User: The target is a hypothetical protein, possibly just one domain of it: MKSDGYVKYVCDKCGKTAYVAAGDTEAREWFAVRRYSAGKATRIAEDVAPDIYELCSKCNASFTTFMQKDDASFEAWLKEVGQ

The starting minibinder is: GKISLRVGRRGGSFSVDLQFGDLLVYAKFRPDDDDDDEAEIIYELLEEFIQRFARARSREEKEEAFEAFVRALAENTNVDFTFWIVTPADADDD

Model: All structures and outcomes here are computed, so every verdict rests on a predicted interface and none on a measured affinity.

User: The first candidate changes the binder's R to K at position 30, R to K at 71 and F to Y at 83. R30 has no regular partner, R71 grazes target A45, and strand residue F83 pairs backbones with target Y36. What happens?

Model: Predicted binding is about the same, so the starting design remains the parent sequence, the best so far. Neither lysine holds a contact. Y83 keeps the backbone hydrogen bond and leans on target Y36 and A38, while binder F81 leaves target S37. These conservative mutations seem to leave the strand pairing intact.

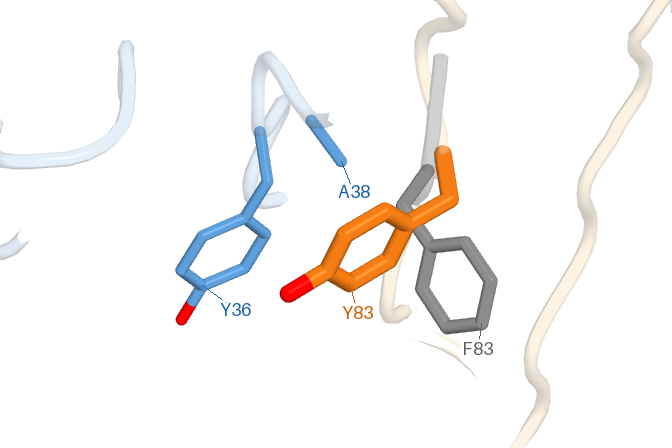
F to Y at position 83 beside target Y36 and A38, with the old side chain gray, the new one orange and target residues blue. The close-ups each come from a single predicted structure, whose polar contacts are dashed; the description keeps to bonds found in a majority of the models.

User: What about R to K at position 30, R to A at 59 and A to K at 91? Helix residue R59 sits near target R34, another positive charge; the two loop residues have no lasting contacts.

Model: The model sees no real difference, and the parent sequence stays. None of the new residues engages the target, and removing the like-charge pair brings no evident benefit here.

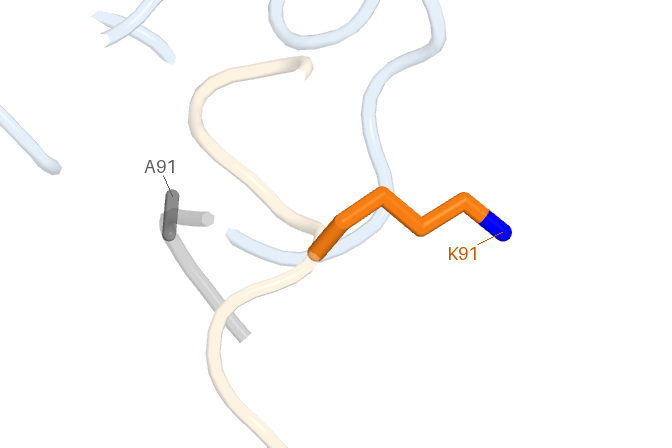
A to K at position 91, with the old binder overlaid on the new pose and no target residue near enough to draw.

User: Next come R to N at position 10, F to P at 83 and D to Q at 92. R10 rests against target D70, F83 pairs with target Y36, and D92 is unengaged.

Model: This candidate is far less likely to bind, by the model, and is dropped. No reliable arrangement of the complex emerges. Proline lacks the backbone NH used in strand pairing, making it a plausible cause, though losing R10 could contribute.

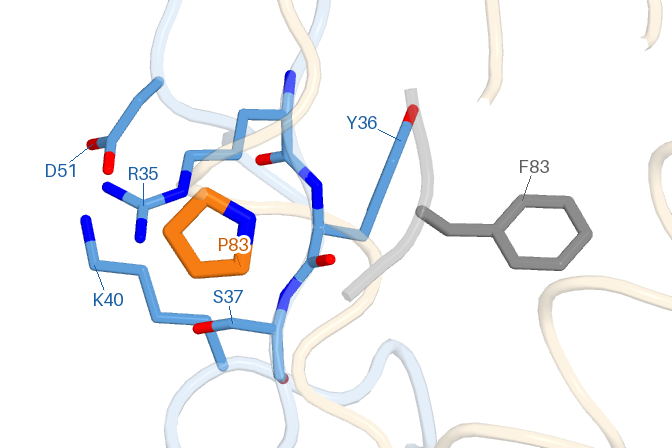
F to P at position 83, overlaid on the earlier pose near target R35, Y36 and S37.

User: And G to V at position 11, Y to E at 26 and A to M at 89? G11 brushes target D70. Y26 lies against target F63 and M67 and hydrogen-bonds to T64. A89 touches target Y9 and W30, pairing backbones with the latter.

Model: Predicted binding is weaker, so the parent sequence stands. The model cannot place this binder with confidence, leaving no contacts to show which mutation matters.

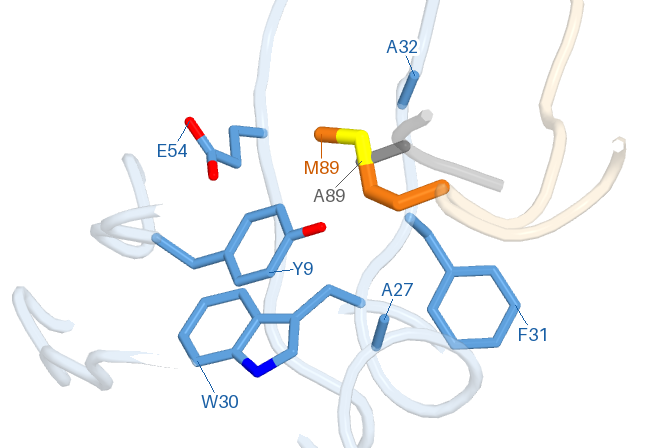
A to M at position 89 among target Y9, W30, F31 and E54.

User: Consider E to F at position 67, F to T at 83 and P to I at 88. E67 just reaches target V48, F83 pairs with target Y36, and P88 skims target W30, F31 and A32.

Model: Much weaker binding is predicted, and the candidate is discarded. Its docking is uncertain. Two mutations lie in the pairing strand and might disturb it, but the helix mutation cannot be ruled out.

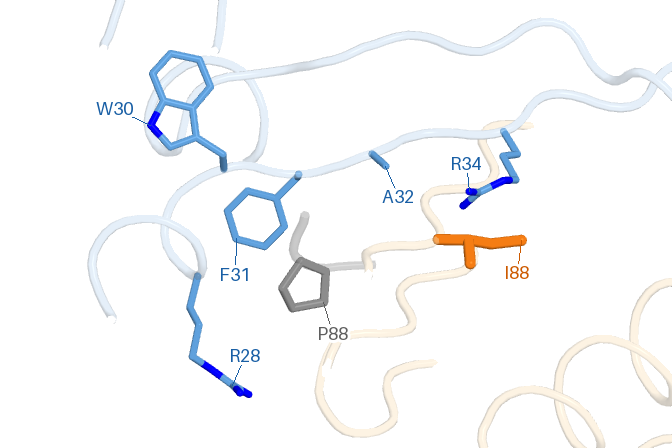
P to I at position 88, overlaid on the earlier pose near target W30, F31 and A32.

User: How about T to D at position 82 and W to F at 84? T82 touches target S37, and W84 nestles among target V33, R35, F63, F66 and M67.

Model: Predicted binding holds level, and neither is kept. D82 forms a salt bridge with target R35, while F84 fills much the same site, trading target F66 for F74. Binder N78 and V79 gain backbone hydrogen bonds to target R43, and F81 reaches target Y36. The contacts don't explain why these additions yield no gain.

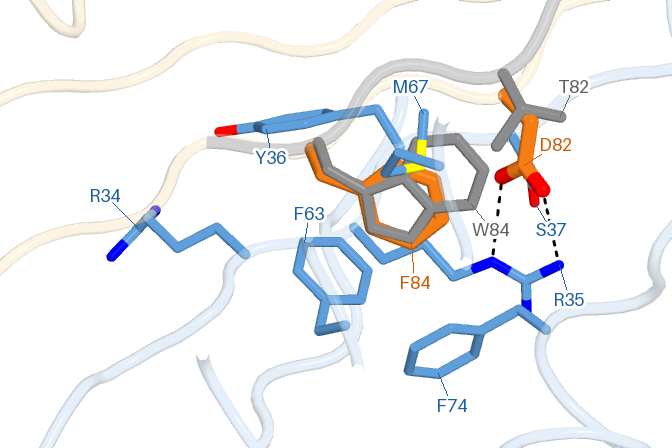
W to F at position 84 and T to D at 82, with target R35, S37, F63, M67 and F74.

User: Now take R to Q at position 6, V to A at 86 and T to V at 87. R6 grazes target Q68, V86 sits against target F31, V33 and F63, and T87 pairs backbones with target A32.

Model: The modelled chance of binding falls sharply, so the parent sequence remains. There is no trustworthy pose. Alanine may leave the hydrophobic patch at F31, V33 and F63 underfilled, although that mutation is not isolated.

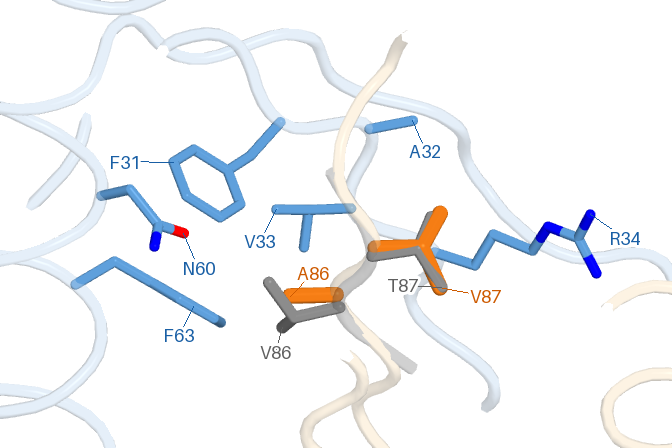
V to A at position 86 and T to V at 87, beside target F31, A32, V33 and F63.

User: What follows from R to H at position 59, V to I at 70 and P to R at 88? R59 is near target R34, helix residue V70 has no regular partner, and P88 skims target W30 through A32.

Model: Little changes in predicted binding, and none is carried forward. H59 makes no contact, and I70 reaches target Y36. R88 lies along target R28 and F31, hydrogen-bonding to the R28 backbone, and binder V79 bonds to target R43. The new contacts may be too peripheral to matter.

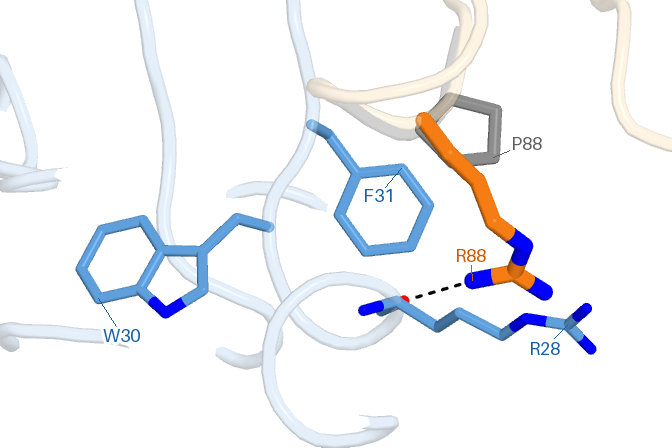
P to R at position 88 with target R28, W30 and F31.

User: What about F to V at position 66 alone? This binder helix residue presses against target Y36.

Model: Predicted binding is stronger, and this becomes the parent sequence. V66 still touches Y36, and binder A74 and N78 gain backbone hydrogen bonds to target R43. The smaller side chain probably lets the helix settle better against the target.

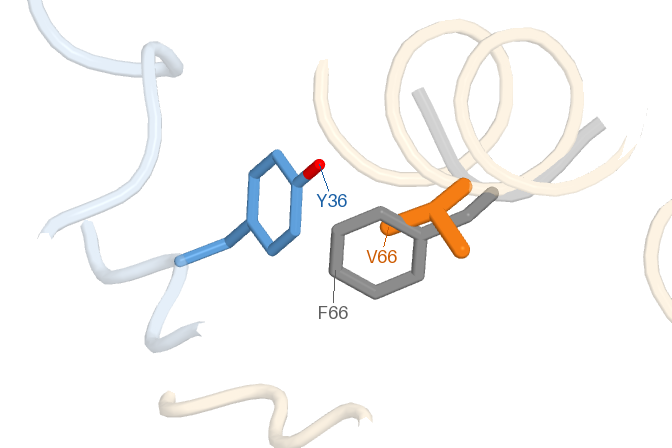
F to V at position 66 beside target Y36.

User: In that background, what does W to F at position 84 do? W84 now contacts target V33, R35, F63, M67 and F74.

Model: The candidate is about equally likely to bind, by the model, so tryptophan stays. Phenylalanine touches the same residues, suggesting that either aromatic side chain covers this largely hydrophobic site.

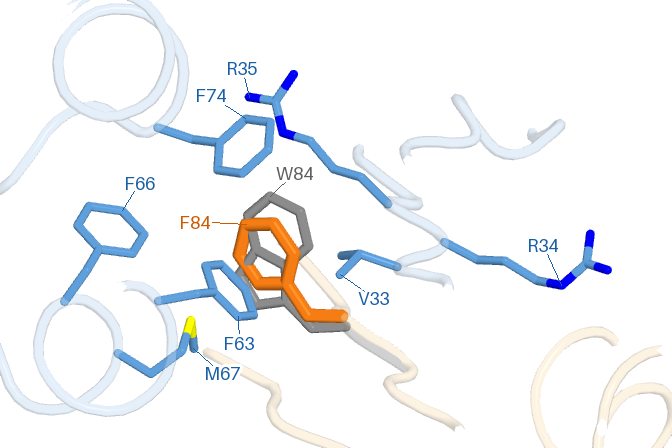
W to F at position 84 among target V33, R35, F63, M67 and F74.

User: And K to I at position 2, a loop residue with no lasting target contact?

Model: Binding is predicted to be weaker, and lysine is retained. I2 touches nothing on the target either, yet binder A74 and N78 lose their bonds to target R43, while F81 gains contact with target Y36. The effect appears indirect, and the contacts don't reveal its route.

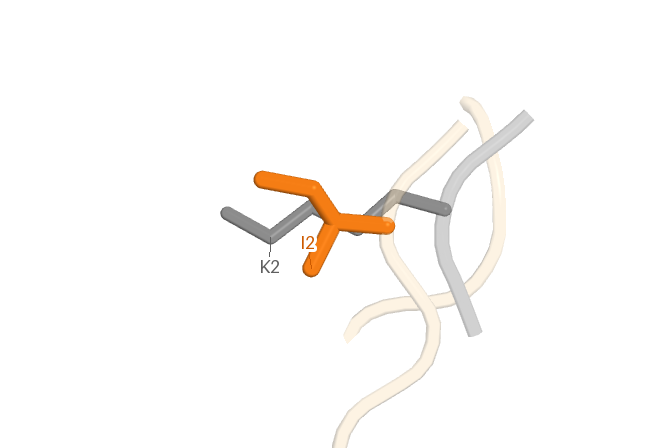
K to I at position 2, with no target residue close enough to show.

User: What about Y to E at position 26 by itself? In this parent sequence, Y26 leans on target M67.

Model: Predicted binding is essentially unchanged, and tyrosine stays. E26 still touches M67. Salt bridges form from binder K28 to target D70 and from binder E67 to target R34, and F81 meets target Y36. However, binder V70 leaves target V48, and N78 loses its bond to target R43. Gains and losses may cancel.

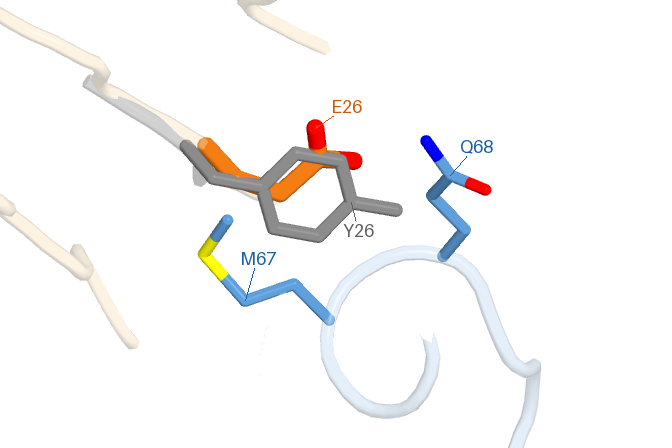
Y to E at position 26 near target M67 and Q68.

User: Next are K to R at position 28, F to I at 83 and I to V at 85. K28 touches target M67 and hydrogen-bonds to the K69 backbone. F83 and I85 pair backbones with target Y36 and R34 respectively, and both lean on Y36.

Model: The model favors this candidate with stronger predicted binding, making it the parent sequence. R28 lies against M67 and bonds to its backbone. I83 and V85 keep the pairing but no longer lean on Y36. Binder R71 gains target A45, while A89 loses target F31. Smaller, strand-favoring side chains may ease crowding around Y36, but no single mutation can be credited.

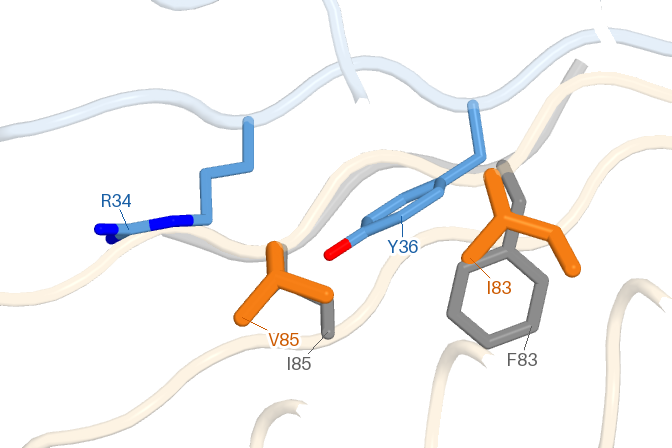
I to V at position 85 and F to I at 83, beside target R34 and Y36.

User: What of R to W at position 28, D to P at 80 and F to L at 81? R28 holds target M67, loop residue D80 grazes target A38, and F81 covers target S37 and A38 while pairing backbones with A38.

Model: Predicted binding is far weaker, and all three are rejected. W28 only brushes target M67 and K69 through A72, without the hydrogen bond. P80 still grazes A38, and L81 keeps the pairing but loses the side-chain packing. Binder Y26 leaves target F63, though A89 regains target F31. Loosening both the M67 and A38 regions probably explains the drop.

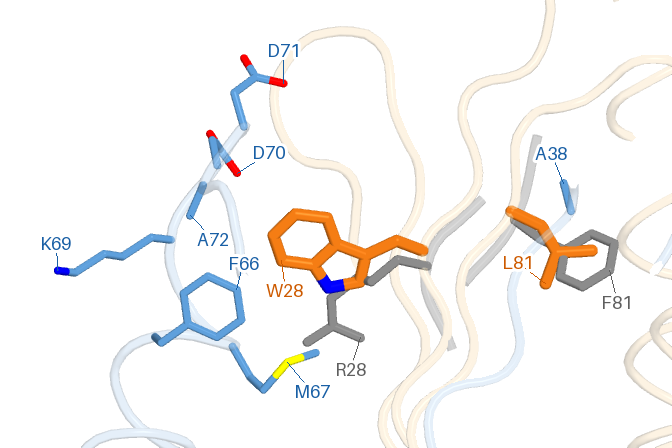
F to L at position 81 and R to W at 28, with target A38, M67, K69 and D70.

User: How do S to R at position 15 and E to L at 63 fare? Strand residue S15 has no partner, and helix residue E63 forms a salt bridge with target R34.

Model: This candidate is more likely to bind, by the model, and takes over as the parent sequence. R15 hydrogen-bonds to the backbones of target M67 and K69, while L63 only grazes R34. Binder A89 regains target F31, and R71 leaves target A45. Arginine may reach free carbonyls where the target helix ends, though leucine's helix preference could also help.

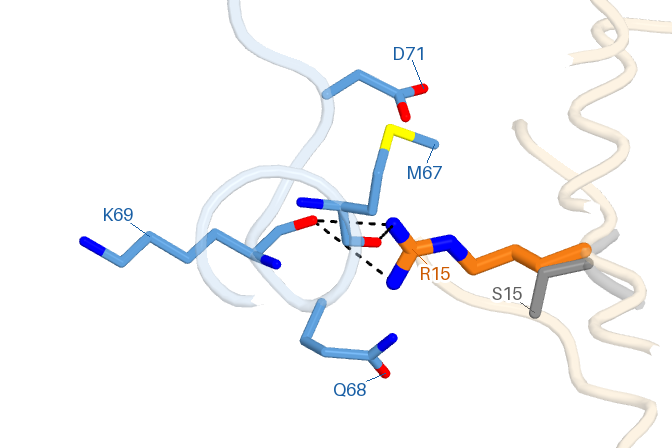
S to R at position 15 with target M67, Q68, K69 and D71.

User: And A to K at position 89? This loop residue touches target Y9, W30 and F31 and pairs backbones with W30.

Model: No clear shift in predicted binding results, so alanine stays. K89 keeps those contacts, adds target A32 and forms a salt bridge with target E54, while binder P88 settles against F31. An exposed salt bridge may barely repay the cost of ordering a lysine.

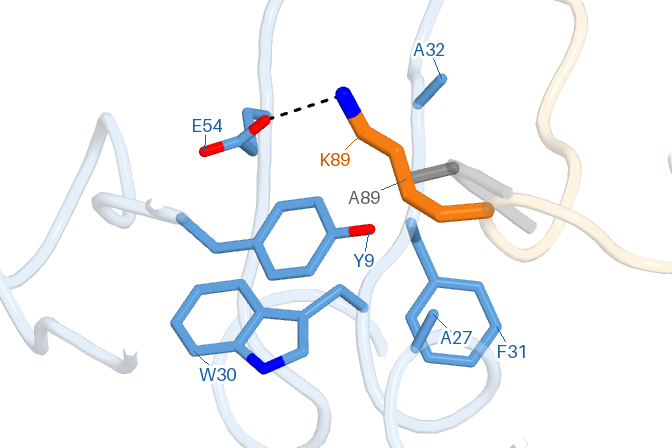
A to K at position 89 among target Y9, W30, F31, A32 and E54.

User: What does W to F at position 84 do in this parent sequence? W84 still sits among target V33, R35, F63, M67 and F74.

Model: Predicted binding is much the same, and the parent sequence is kept. F84 makes the same contacts, again suggesting that tryptophan's extra bulk is dispensable.

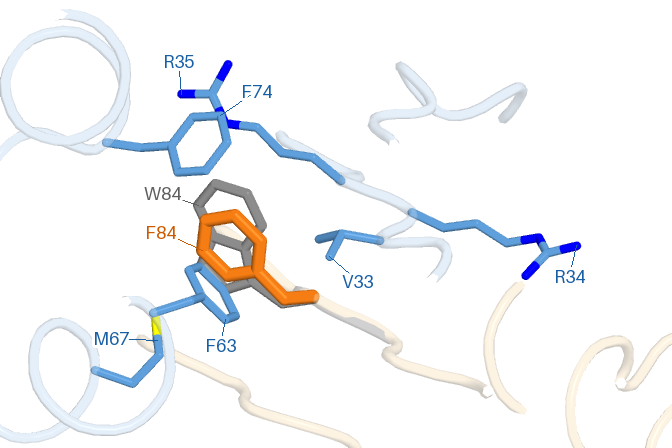
W to F at position 84, surrounded by target V33, R35, F63, M67 and F74.

User: Which design is best overall, and what does this target want?

Model: The best carries R15, R28, L63, V66, I83 and V85, with a confidently modelled interface and far stronger predicted binding than the start. Its sequence is: GKISLRVGRRGGSFRVDLQFGDLLVYARFRPDDDDDDEAEIIYELLEEFIQRFARARSREEKLEAVEAFVRALAENTNVDFTIWVVTPADADDD

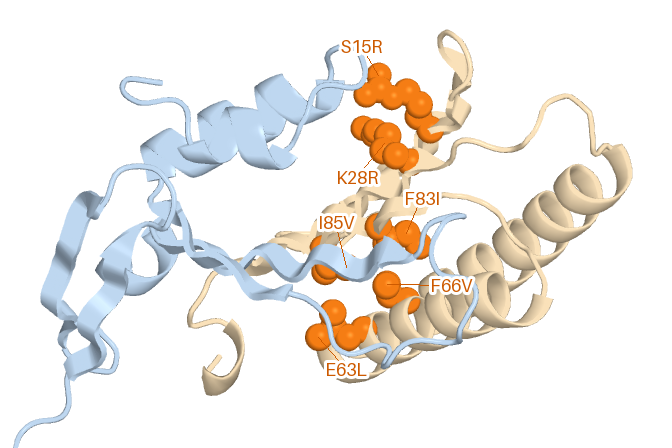
The final complex, with the target pale blue, the binder pale orange and side chains that differ from the start as orange spheres.

The predictions favor a binder strand whose positions 81, 83, 85, 87 and 89 pair backbones with target A38, Y36, R34, A32 and W30. Between these, an aromatic W or F at 84 and valine at 86 cover the hydrophobic surface around target V33 and F63. Around target Y36, they favor compact hydrophobic residues: valine at 66 and, as part of a combination, isoleucine at 83 and valine at 85. Arginines at 15 and 28 suit the target backbone near M67, and the end of the binder's second helix and the following loop hydrogen-bond to target R43.

The predictions disfavor isoleucine at 2 and combinations that put proline at 83, shrink V86, or replace both R28 and F81. Extra salt bridges bring no clear predicted gain, so preserving the strand pairing and its hydrophobic fit comes first.